# Substitutions in a nanobody against a Saprospirales DUF6922 protein

Target, a DUF6922 domain-containing protein: MTAKQQVPSIRRHLLWEYNWDDIDFSRLATVVIERVIERGNADEWQEIVNFYGIDKILAVANKSTRLDKKHKKFTPLYLQSGFIHDPQRSGHYPS

Starting nanobody (VHH): QVQLQESGGGLVQPGGSLRLSCAASGTIAEDSLLGWYRQAPGKERELVASIFLETFILYAESVEGRFTISRDNVKNTLYLQMNSLKPEDTAMYYCRDARTNSWGQGTQVTVSS

Co-folded model of the target and the binder:
Amino acid sequence: MTAKQQVPSIRRHLLWEYNWDDIDFSRLATVVIERVIERGNADEWQEIVNFYGIDKILAVANKSTRLDKKHKKFTPLYLQSGFIHDPQRSGHYPS
Amino acid sequence: QVQLQESGGGLVQPGGSLRLSCAASGTIAEDSLLGWYRQAPGKERELVASIFLETFILYAESVEGRFTISRDNVKNTLYLQMNSLKPEDTAMYYCRDARTNSWGQGTQVTVSS
């Protein structure tokens, strides 16, 4: 896969308190991941999987002090359900 | 093993509505992750909507606001209410229980002016 690291395509209102043009999605990973887990749509879940990888998302969810138990239970189920295409596990290129 | 069967597809005009049902042959676990997928000719199967514990409902962006997923635990049935249908919603629709990796055989939805 020719990796061209693009930022996750997520709705700006998920990060309403941040100046969008200044966001470093690598440094803000915890906040972005938590917001998509709490309020994201299916495409936004796919976007953060593509950008951060499943392992990073699981680590953030497990350590989070802001996500409730139900979100923590849901996250591994959804990520392992086959609803999400994981480019790391299906190979980088070709798809 | 749970067997799933979709129904409710058909031919509708743009702007119309359909309600898909997915009946299960056995009890679907209360904590199963259920979903609807669709596949148009020549395209990959894509997730349309998923539901977990009635509280975690996700939609593909393309259907959000138009489609509603729900389940009836007493009837052991998964539903997809599709409103404001568009030609690009034309596809074979499949239900799935991710816990058991069970799929239905599909029901065709065709939206044509």

The site combines target helix residues A42, D43, W45, K70, H71, K73, F74, L77 and Y78 with loop residues including N41 and S81 to F83. The binder's CDR2 lies against the helices, while residues from its framework and CDRs gather around target F83. Numbering is sequential along each chain, not by an antibody scheme.

All structures and binding outcomes here are in silico predictions, not measurements. Each mutant is built on and compared with the incumbent, the best design so far, which stays unless replaced.

## 1. G35D/L58I

Binder G35 grazes target F83, and binder L58 packs against target A42, W45, F74 and Y78. Basically, G35D/L58I pushes predicted binding downward. I58 keeps those partners and adds target N41, but D35 finds none, and binder L33 and S50 lose F83. An unpaired charge or the differently branched isoleucine could be responsible.

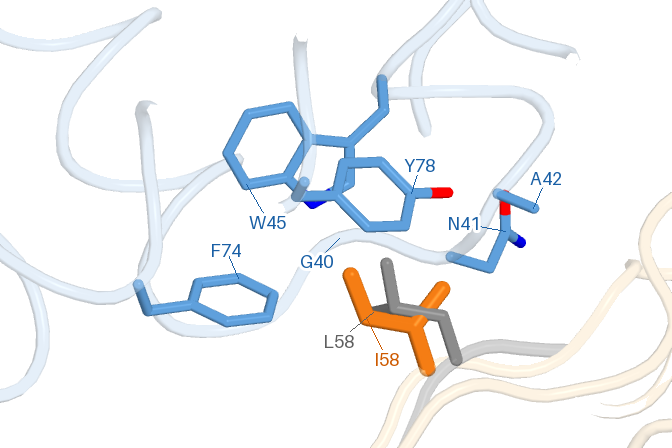
L58I near target A42, W45, F74 and Y78, with the old side chain gray, the new one orange and target residues blue. Each close-up shows one of several predicted models, with close polar atoms joined by dashes; the discussion ignores those that don't recur across predictions.

## 2. D31Y

Binder D31, in CDR1, has no steady target contact. With D31Y in place, the model has the target engaged worse than by the incumbent. Y31 packs on target K73, so the contacts do not explain the decline, though losing an acid near that lysine may matter.

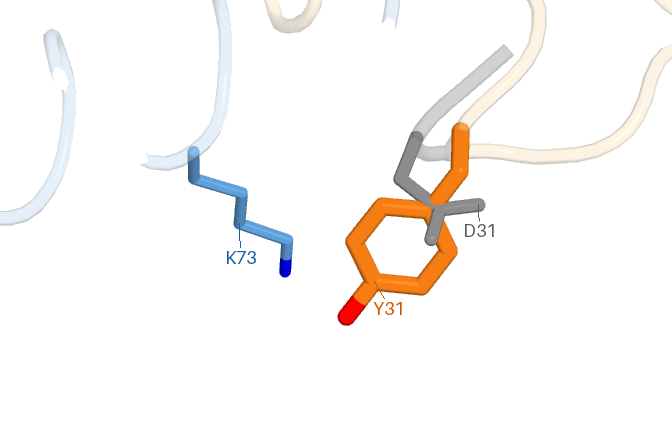
D31Y beside target K73.

## 3. G35E/S50I

Binder S50 packs on target F83, which binder G35 only brushes. If G35E/S50I is introduced, the predicted verdict is impairment. I50 reaches target F74, Y78 and F83, but the pose shifts, and binder L33 and Y37 lose F83. The larger side chains may crowd this region.

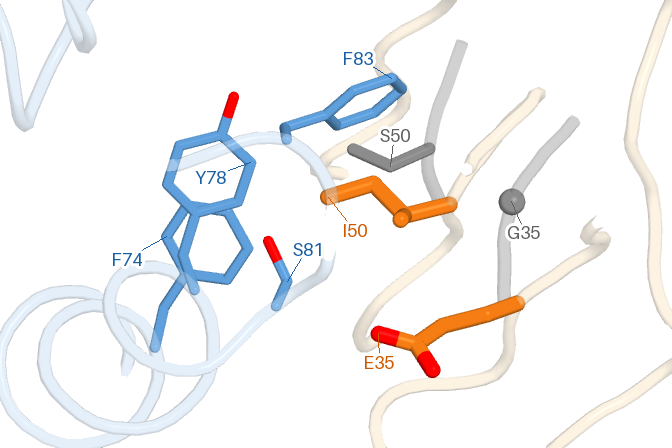
G35E/S50I with target F74, Y78, S81 and F83.

## 4. D31E/L58N

Binder D31 lacks a steady partner, while binder L58 sits among target A42, W45, F74 and Y78. D31E/L58N pushes predicted binding sharply downward. No reliable pose emerges. A polar amide probably suits that hydrophobic pocket poorly, although D31E may contribute.

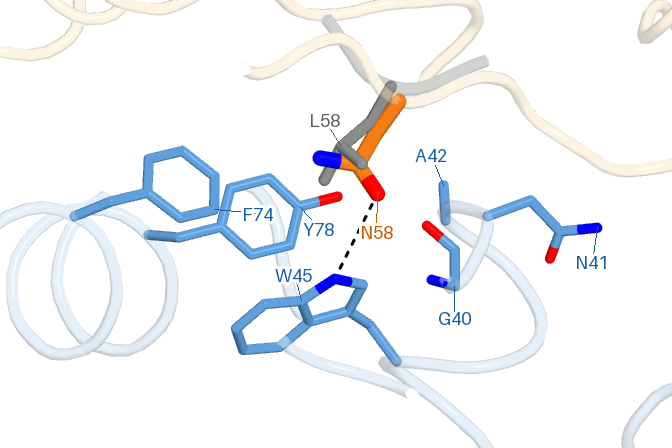
L58N with target A42, W45, F74 and Y78.

## 5. L33V/S50D

Binder L33 touches target Y78 and F83, and binder S50 touches F83. With L33V/S50D in place, predicted engagement is worse than the incumbent's. V33 keeps both partners, and D50 gains a hydrogen bond to Y78. Burying a carboxylate among aromatic rings may cost more than that bond returns, or valine may fill the space less well.

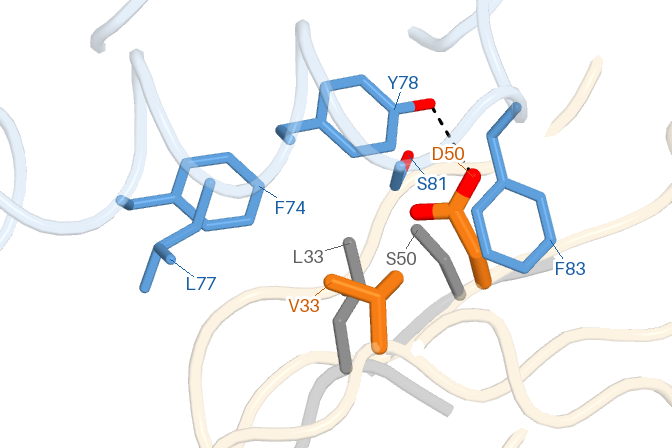
L33V/S50D with target F74, L77, Y78 and F83.

## 6. L58A

Binder L58 occupies the pocket formed by target A42, W45, F74 and Y78. If L58A is introduced, the predicted verdict is severe impairment. The model cannot place the binder with confidence. This substitution stands alone, suggesting that leucine anchors the interface and a methyl group leaves the pocket too empty.

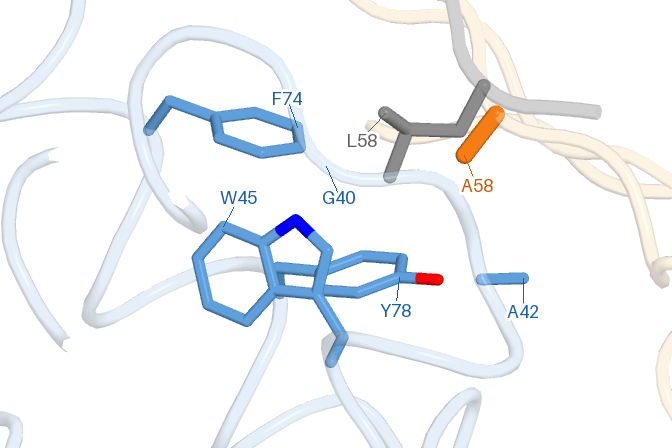
L58A with target A42, W45, F74 and Y78.

## 7. L33I/Y59F/A98G

Binder L33 packs on target Y78 and F83, binder Y59 makes a backbone hydrogen bond with target A42, and binder A98 skims target S81 and F83. Basically, L33I/Y59F/A98G pushes predicted binding upward, and this mutant becomes the incumbent. I33 adds target L77, F59 keeps the backbone bond, and binder R96 now packs on target G82. Broader hydrophobic packing may help, but no single substitution can take the credit.

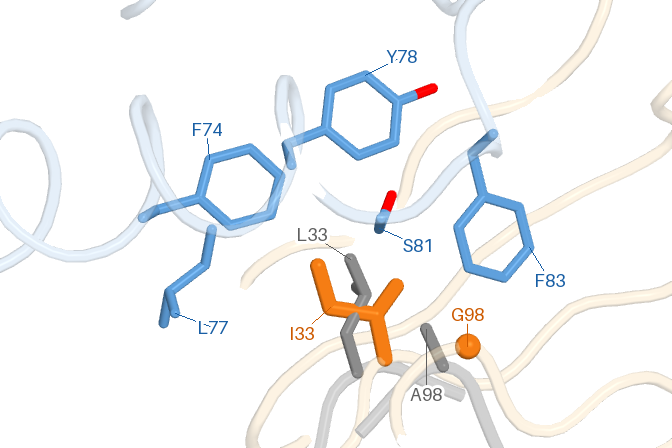
L33I and A98G with target L77, Y78, S81 and F83.

## 8. L58F

Binder L58 still rests against target A42, W45, F74 and Y78. With L58F in place, the modelled target is engaged far worse than by the incumbent. F58 touches the same residues plus target N41. Hydrophobicity alone seems insufficient: a rigid ring probably fits this pocket badly.

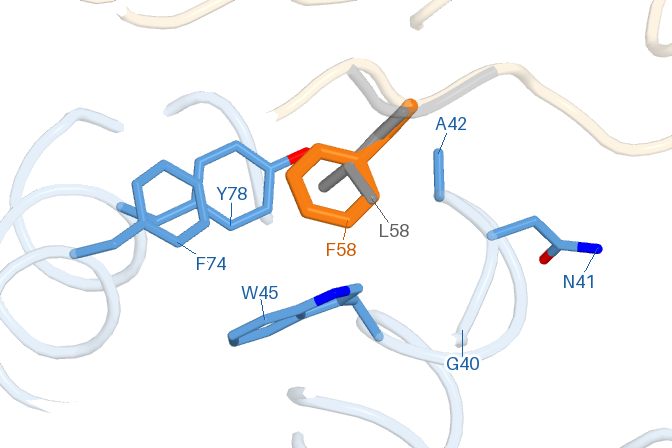
L58F with target N41, A42, W45, F74 and Y78.

## 9. G98M

Binder G98, in CDR3, makes only glancing contact with target S81 and F83. If G98M is introduced, the predicted verdict is impairment. M98 merely brushes S81, while binder I33 and L47 lose F83. The long side chain appears to disturb its neighbours' packing while adding little itself.

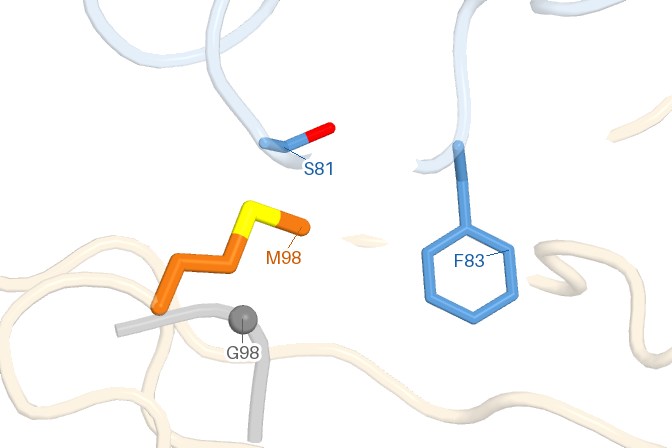
G98M near target S81 and F83.

## 10. R96V

Binder R96 hydrogen-bonds to the backbone of target S81 and packs on target G82. R96V pushes predicted binding upward and gives a new incumbent. V96 packs on target F83, binder Y37 and G98 gain hydrogen bonds to the G82 backbone, and binder I33 reaches target F74. A compact, uncharged side chain probably lets the target loop settle closer.

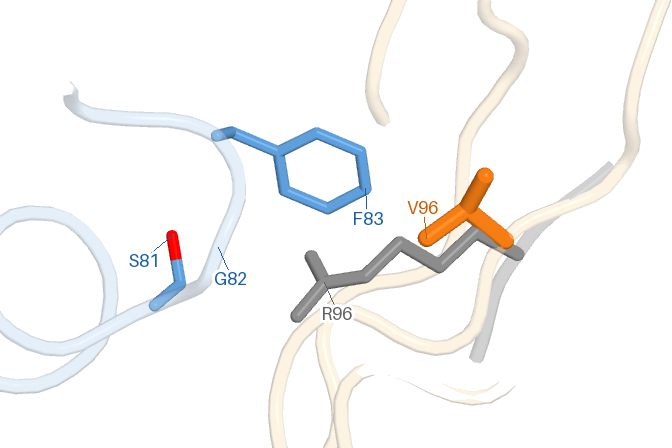
R96V with target S81, G82 and F83.

## 11. F59L/G98V

Binder F59 and G98 make backbone hydrogen bonds with target A42 and G82, respectively. With F59L/G98V in place, predicted engagement falls below the incumbent's. L59 keeps its bond. V98 trades its bond for packing on target S81 and F83, and binder S50 and V96 lose F83. These local changes make bulk at 98 the likelier cause.

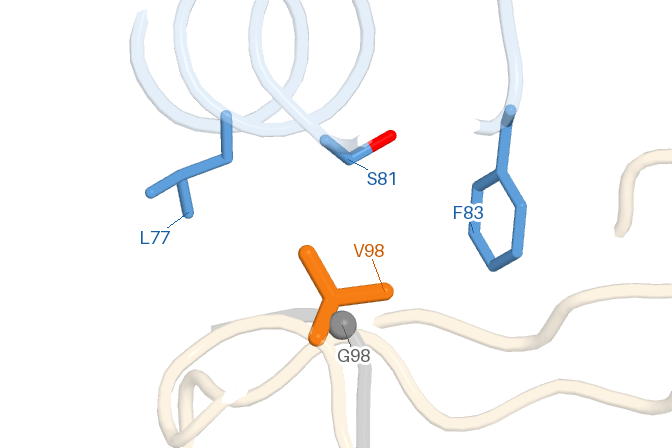
G98V near target L77, S81 and F83, with the old binder laid onto the new pose.

## 12. I33L/G98A

Binder I33 touches target F74, L77, Y78 and F83, and binder G98 bonds to the target G82 backbone. If I33L/G98A restores the starting residues, the predicted verdict is essentially no change, so the incumbent stays. L33 keeps only Y78 and F83, and A98 packs on F83 in place of the bond. Either pair seems acceptable in this background.

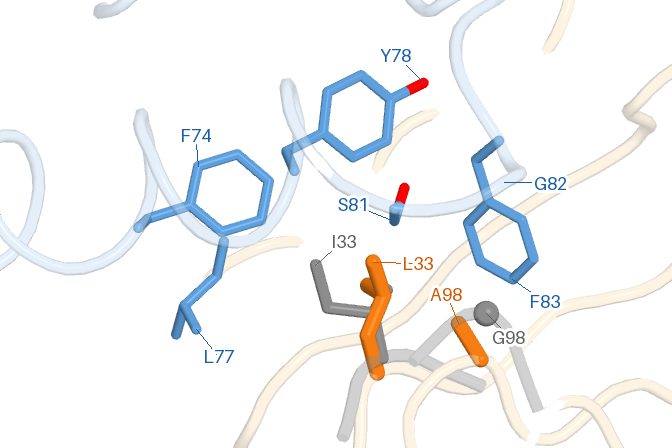
I33L/G98A with target F74, L77, Y78, G82 and F83.

## 13. D31F/V96Y

Binder D31 now lies against target L77, and binder V96 against target F83. Basically, D31F/V96Y pushes predicted binding downward. F31 contacts target K73 instead, and Y96 touches target G82 and F83. A ring at 31 was already unfavorable in mutant 2, so any cost of bulk at 96 remains uncertain.

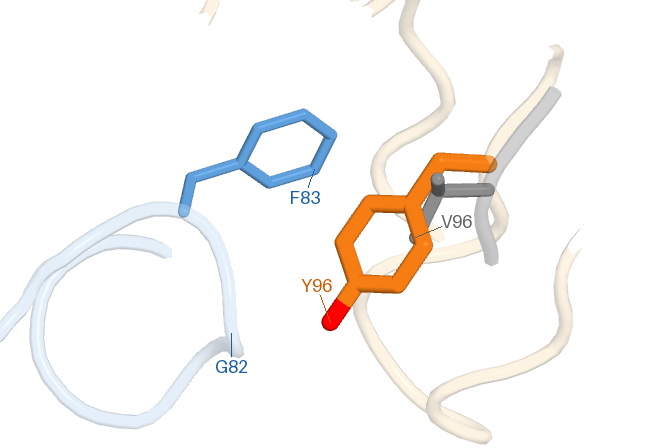
V96Y with target G82 and F83.

## 14. L58M/G98D

Binder L58 fills its hydrophobic pocket, and binder G98 bonds to the target G82 backbone. With L58M/G98D in place, predicted engagement is far worse than the incumbent's. M58 keeps leucine's partners, and D98 still bonds to G82 while packing on target S81 and F83, but binder I33 loses target F74. Methionine's different shape or a charge beside F83 could explain the drop.

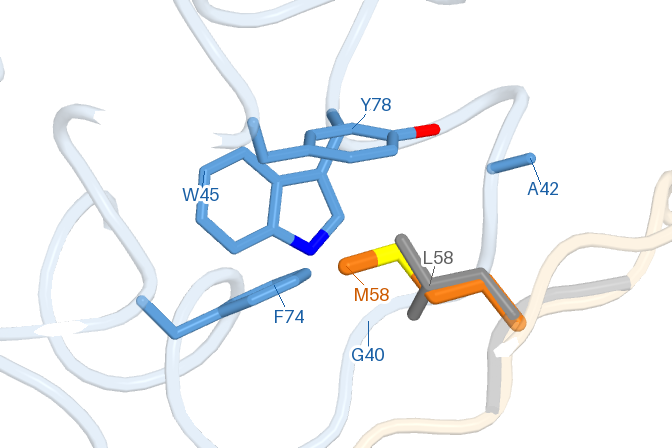
L58M with target A42, W45, F74 and Y78.

## 15. D31L/I33L/L58F

Binder D31 touches target L77, while binder I33 and L58 both pack on target F74 and Y78, among others. If D31L/I33L/L58F is introduced, the predicted verdict is severe impairment. L31 has no steady partner, L33 loses F74 and L77, and F58 keeps the pocket contacts. L58F is the main suspect, given its large effect alone in mutant 8.

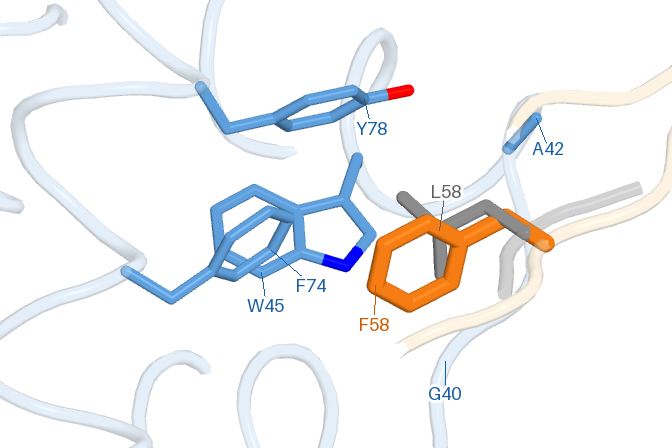
L58F with target A42, W45, F74 and Y78.

## 16. F56D/L58P

Binder F56 packs on target K70, H71 and F74, next to the pocket holding binder L58. F56D/L58P pushes predicted binding steeply downward. The model finds no dependable pose. Both hydrophobic side chains that flank F74 here are replaced, and proline may also distort the CDR2 strand.

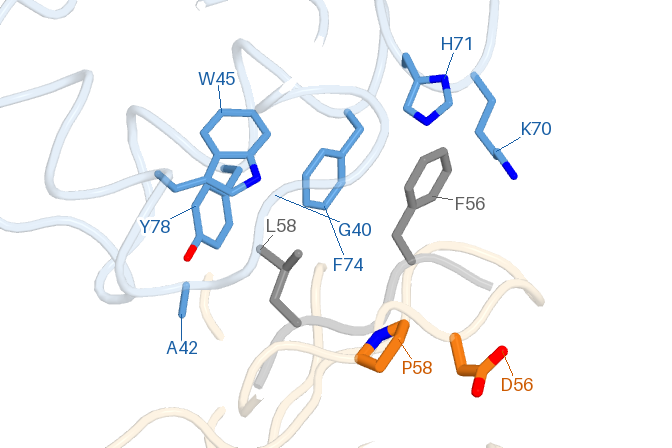
F56D/L58P with target W45, K70, H71, F74 and Y78.

## 17. T55Y

Binder T55, in CDR2, makes no steady contact with the target. With T55Y in place, the modelled target is engaged about as well as by the incumbent, which stays. Y55 packs on target K70, but contact with a flexible lysine at the rim probably adds little.

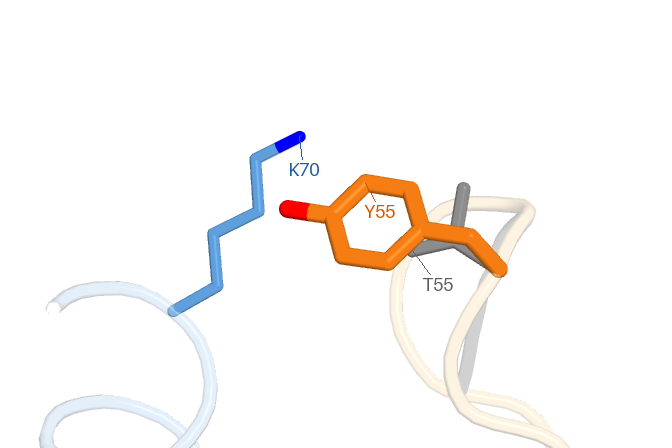
T55Y beside target K70.

## 18. F52W/F59L

Binder F52 packs on target F74 and L77, and binder F59 bonds to the target A42 backbone. If F52W/F59L is introduced, the predicted verdict is improvement, and the mutant becomes the incumbent. W52 adds target K73, L59 keeps the backbone bond, and binder E64 regains a hydrogen bond to target N41. The larger ring plausibly covers more of the helix, though its effect is not separated from that of F59L.

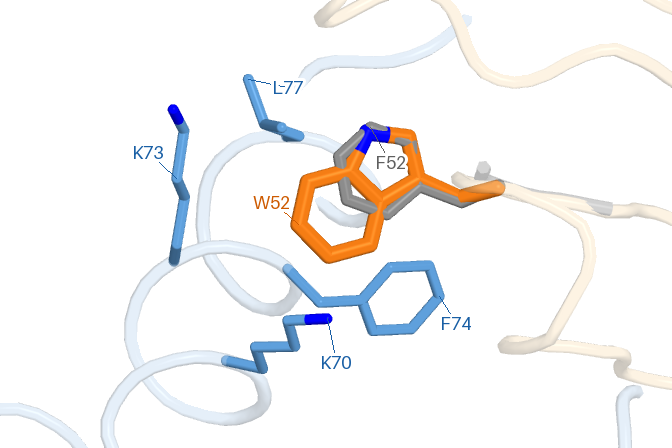
F52W with target K73, F74 and L77.

## 19. W52A

Binder W52 lies across target K73, F74 and L77. Basically, W52A pushes predicted binding downward. A52 keeps only F74, and binder I33 loses that residue, although binder L53 now packs on K73 and F74. This supports a large ring at 52 without showing that tryptophan beats phenylalanine.

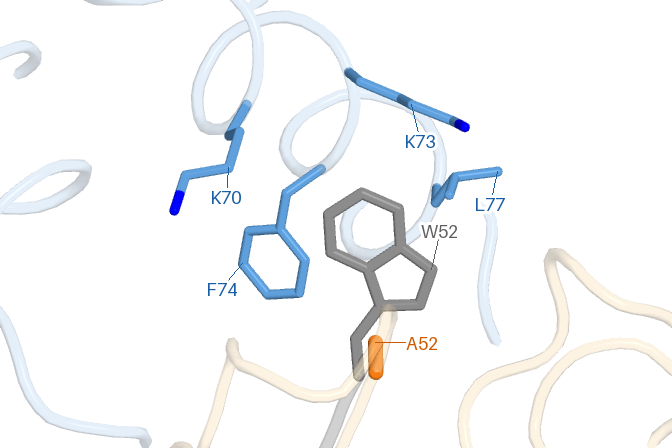
W52A with target K73, F74 and L77.

## The best design

Mutant 18 is the best overall, carrying L33I/F52W/Y59L/R96V/A98G relative to the start. Its predicted binding is far better than the starting design's, and its interface is modelled with confidence.

Final sequence: QVQLQESGGGLVQPGGSLRLSCAASGTIAEDSILGWYRQAPGKERELVASIWLETFILLAESVEGRFTISRDNVKNTLYLQMNSLKPEDTAMYYCVDGRTNSWGQGTQVTVSS

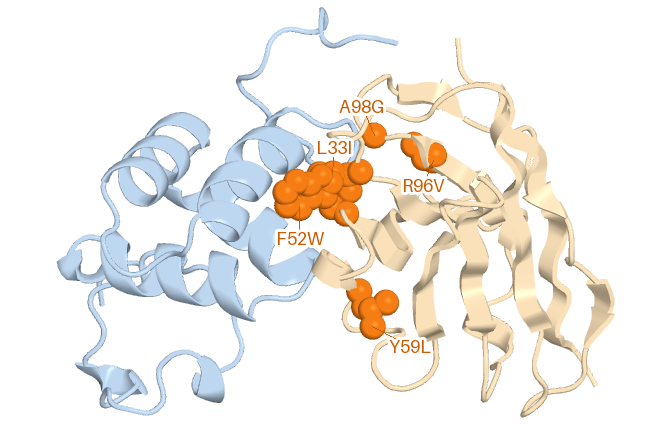
The final complex, with the target pale blue, the binder pale orange and side chains that differ from the start as orange spheres.

## What this target wants

The predictions favor leucine at binder position 58, in the pocket of target A42, W45, F74 and Y78. Alanine and phenylalanine each fare far worse, and every combination that replaces the leucine also loses ground. Along the neighbouring helix, they favor a large aromatic at binder 52 against target K73, F74 and L77. Binder F56 covers target K70, H71 and F74, though it is never tested alone.

Around target F83, the model favors compact, uncharged residues: valine at binder 96, glycine or alanine at 98, and isoleucine or leucine at 33, alongside the retained Y37, L47 and S50. In the final model, binder Y37 and G98 bond to the target G82 backbone, and binder E64 pairs with target R11 and N41. Binder 59 bonds to target A42 through its backbone with every side chain tried, and 55 tolerates threonine or tyrosine.

The predictions disfavor aromatics at binder 31 and bulk at 98. Acids at 35, 50 or 98 also look unpromising, though each appears only in combination. Added contacts alone do not signal better predicted binding, and fit around target F74, Y78 and F83 seems to count for more.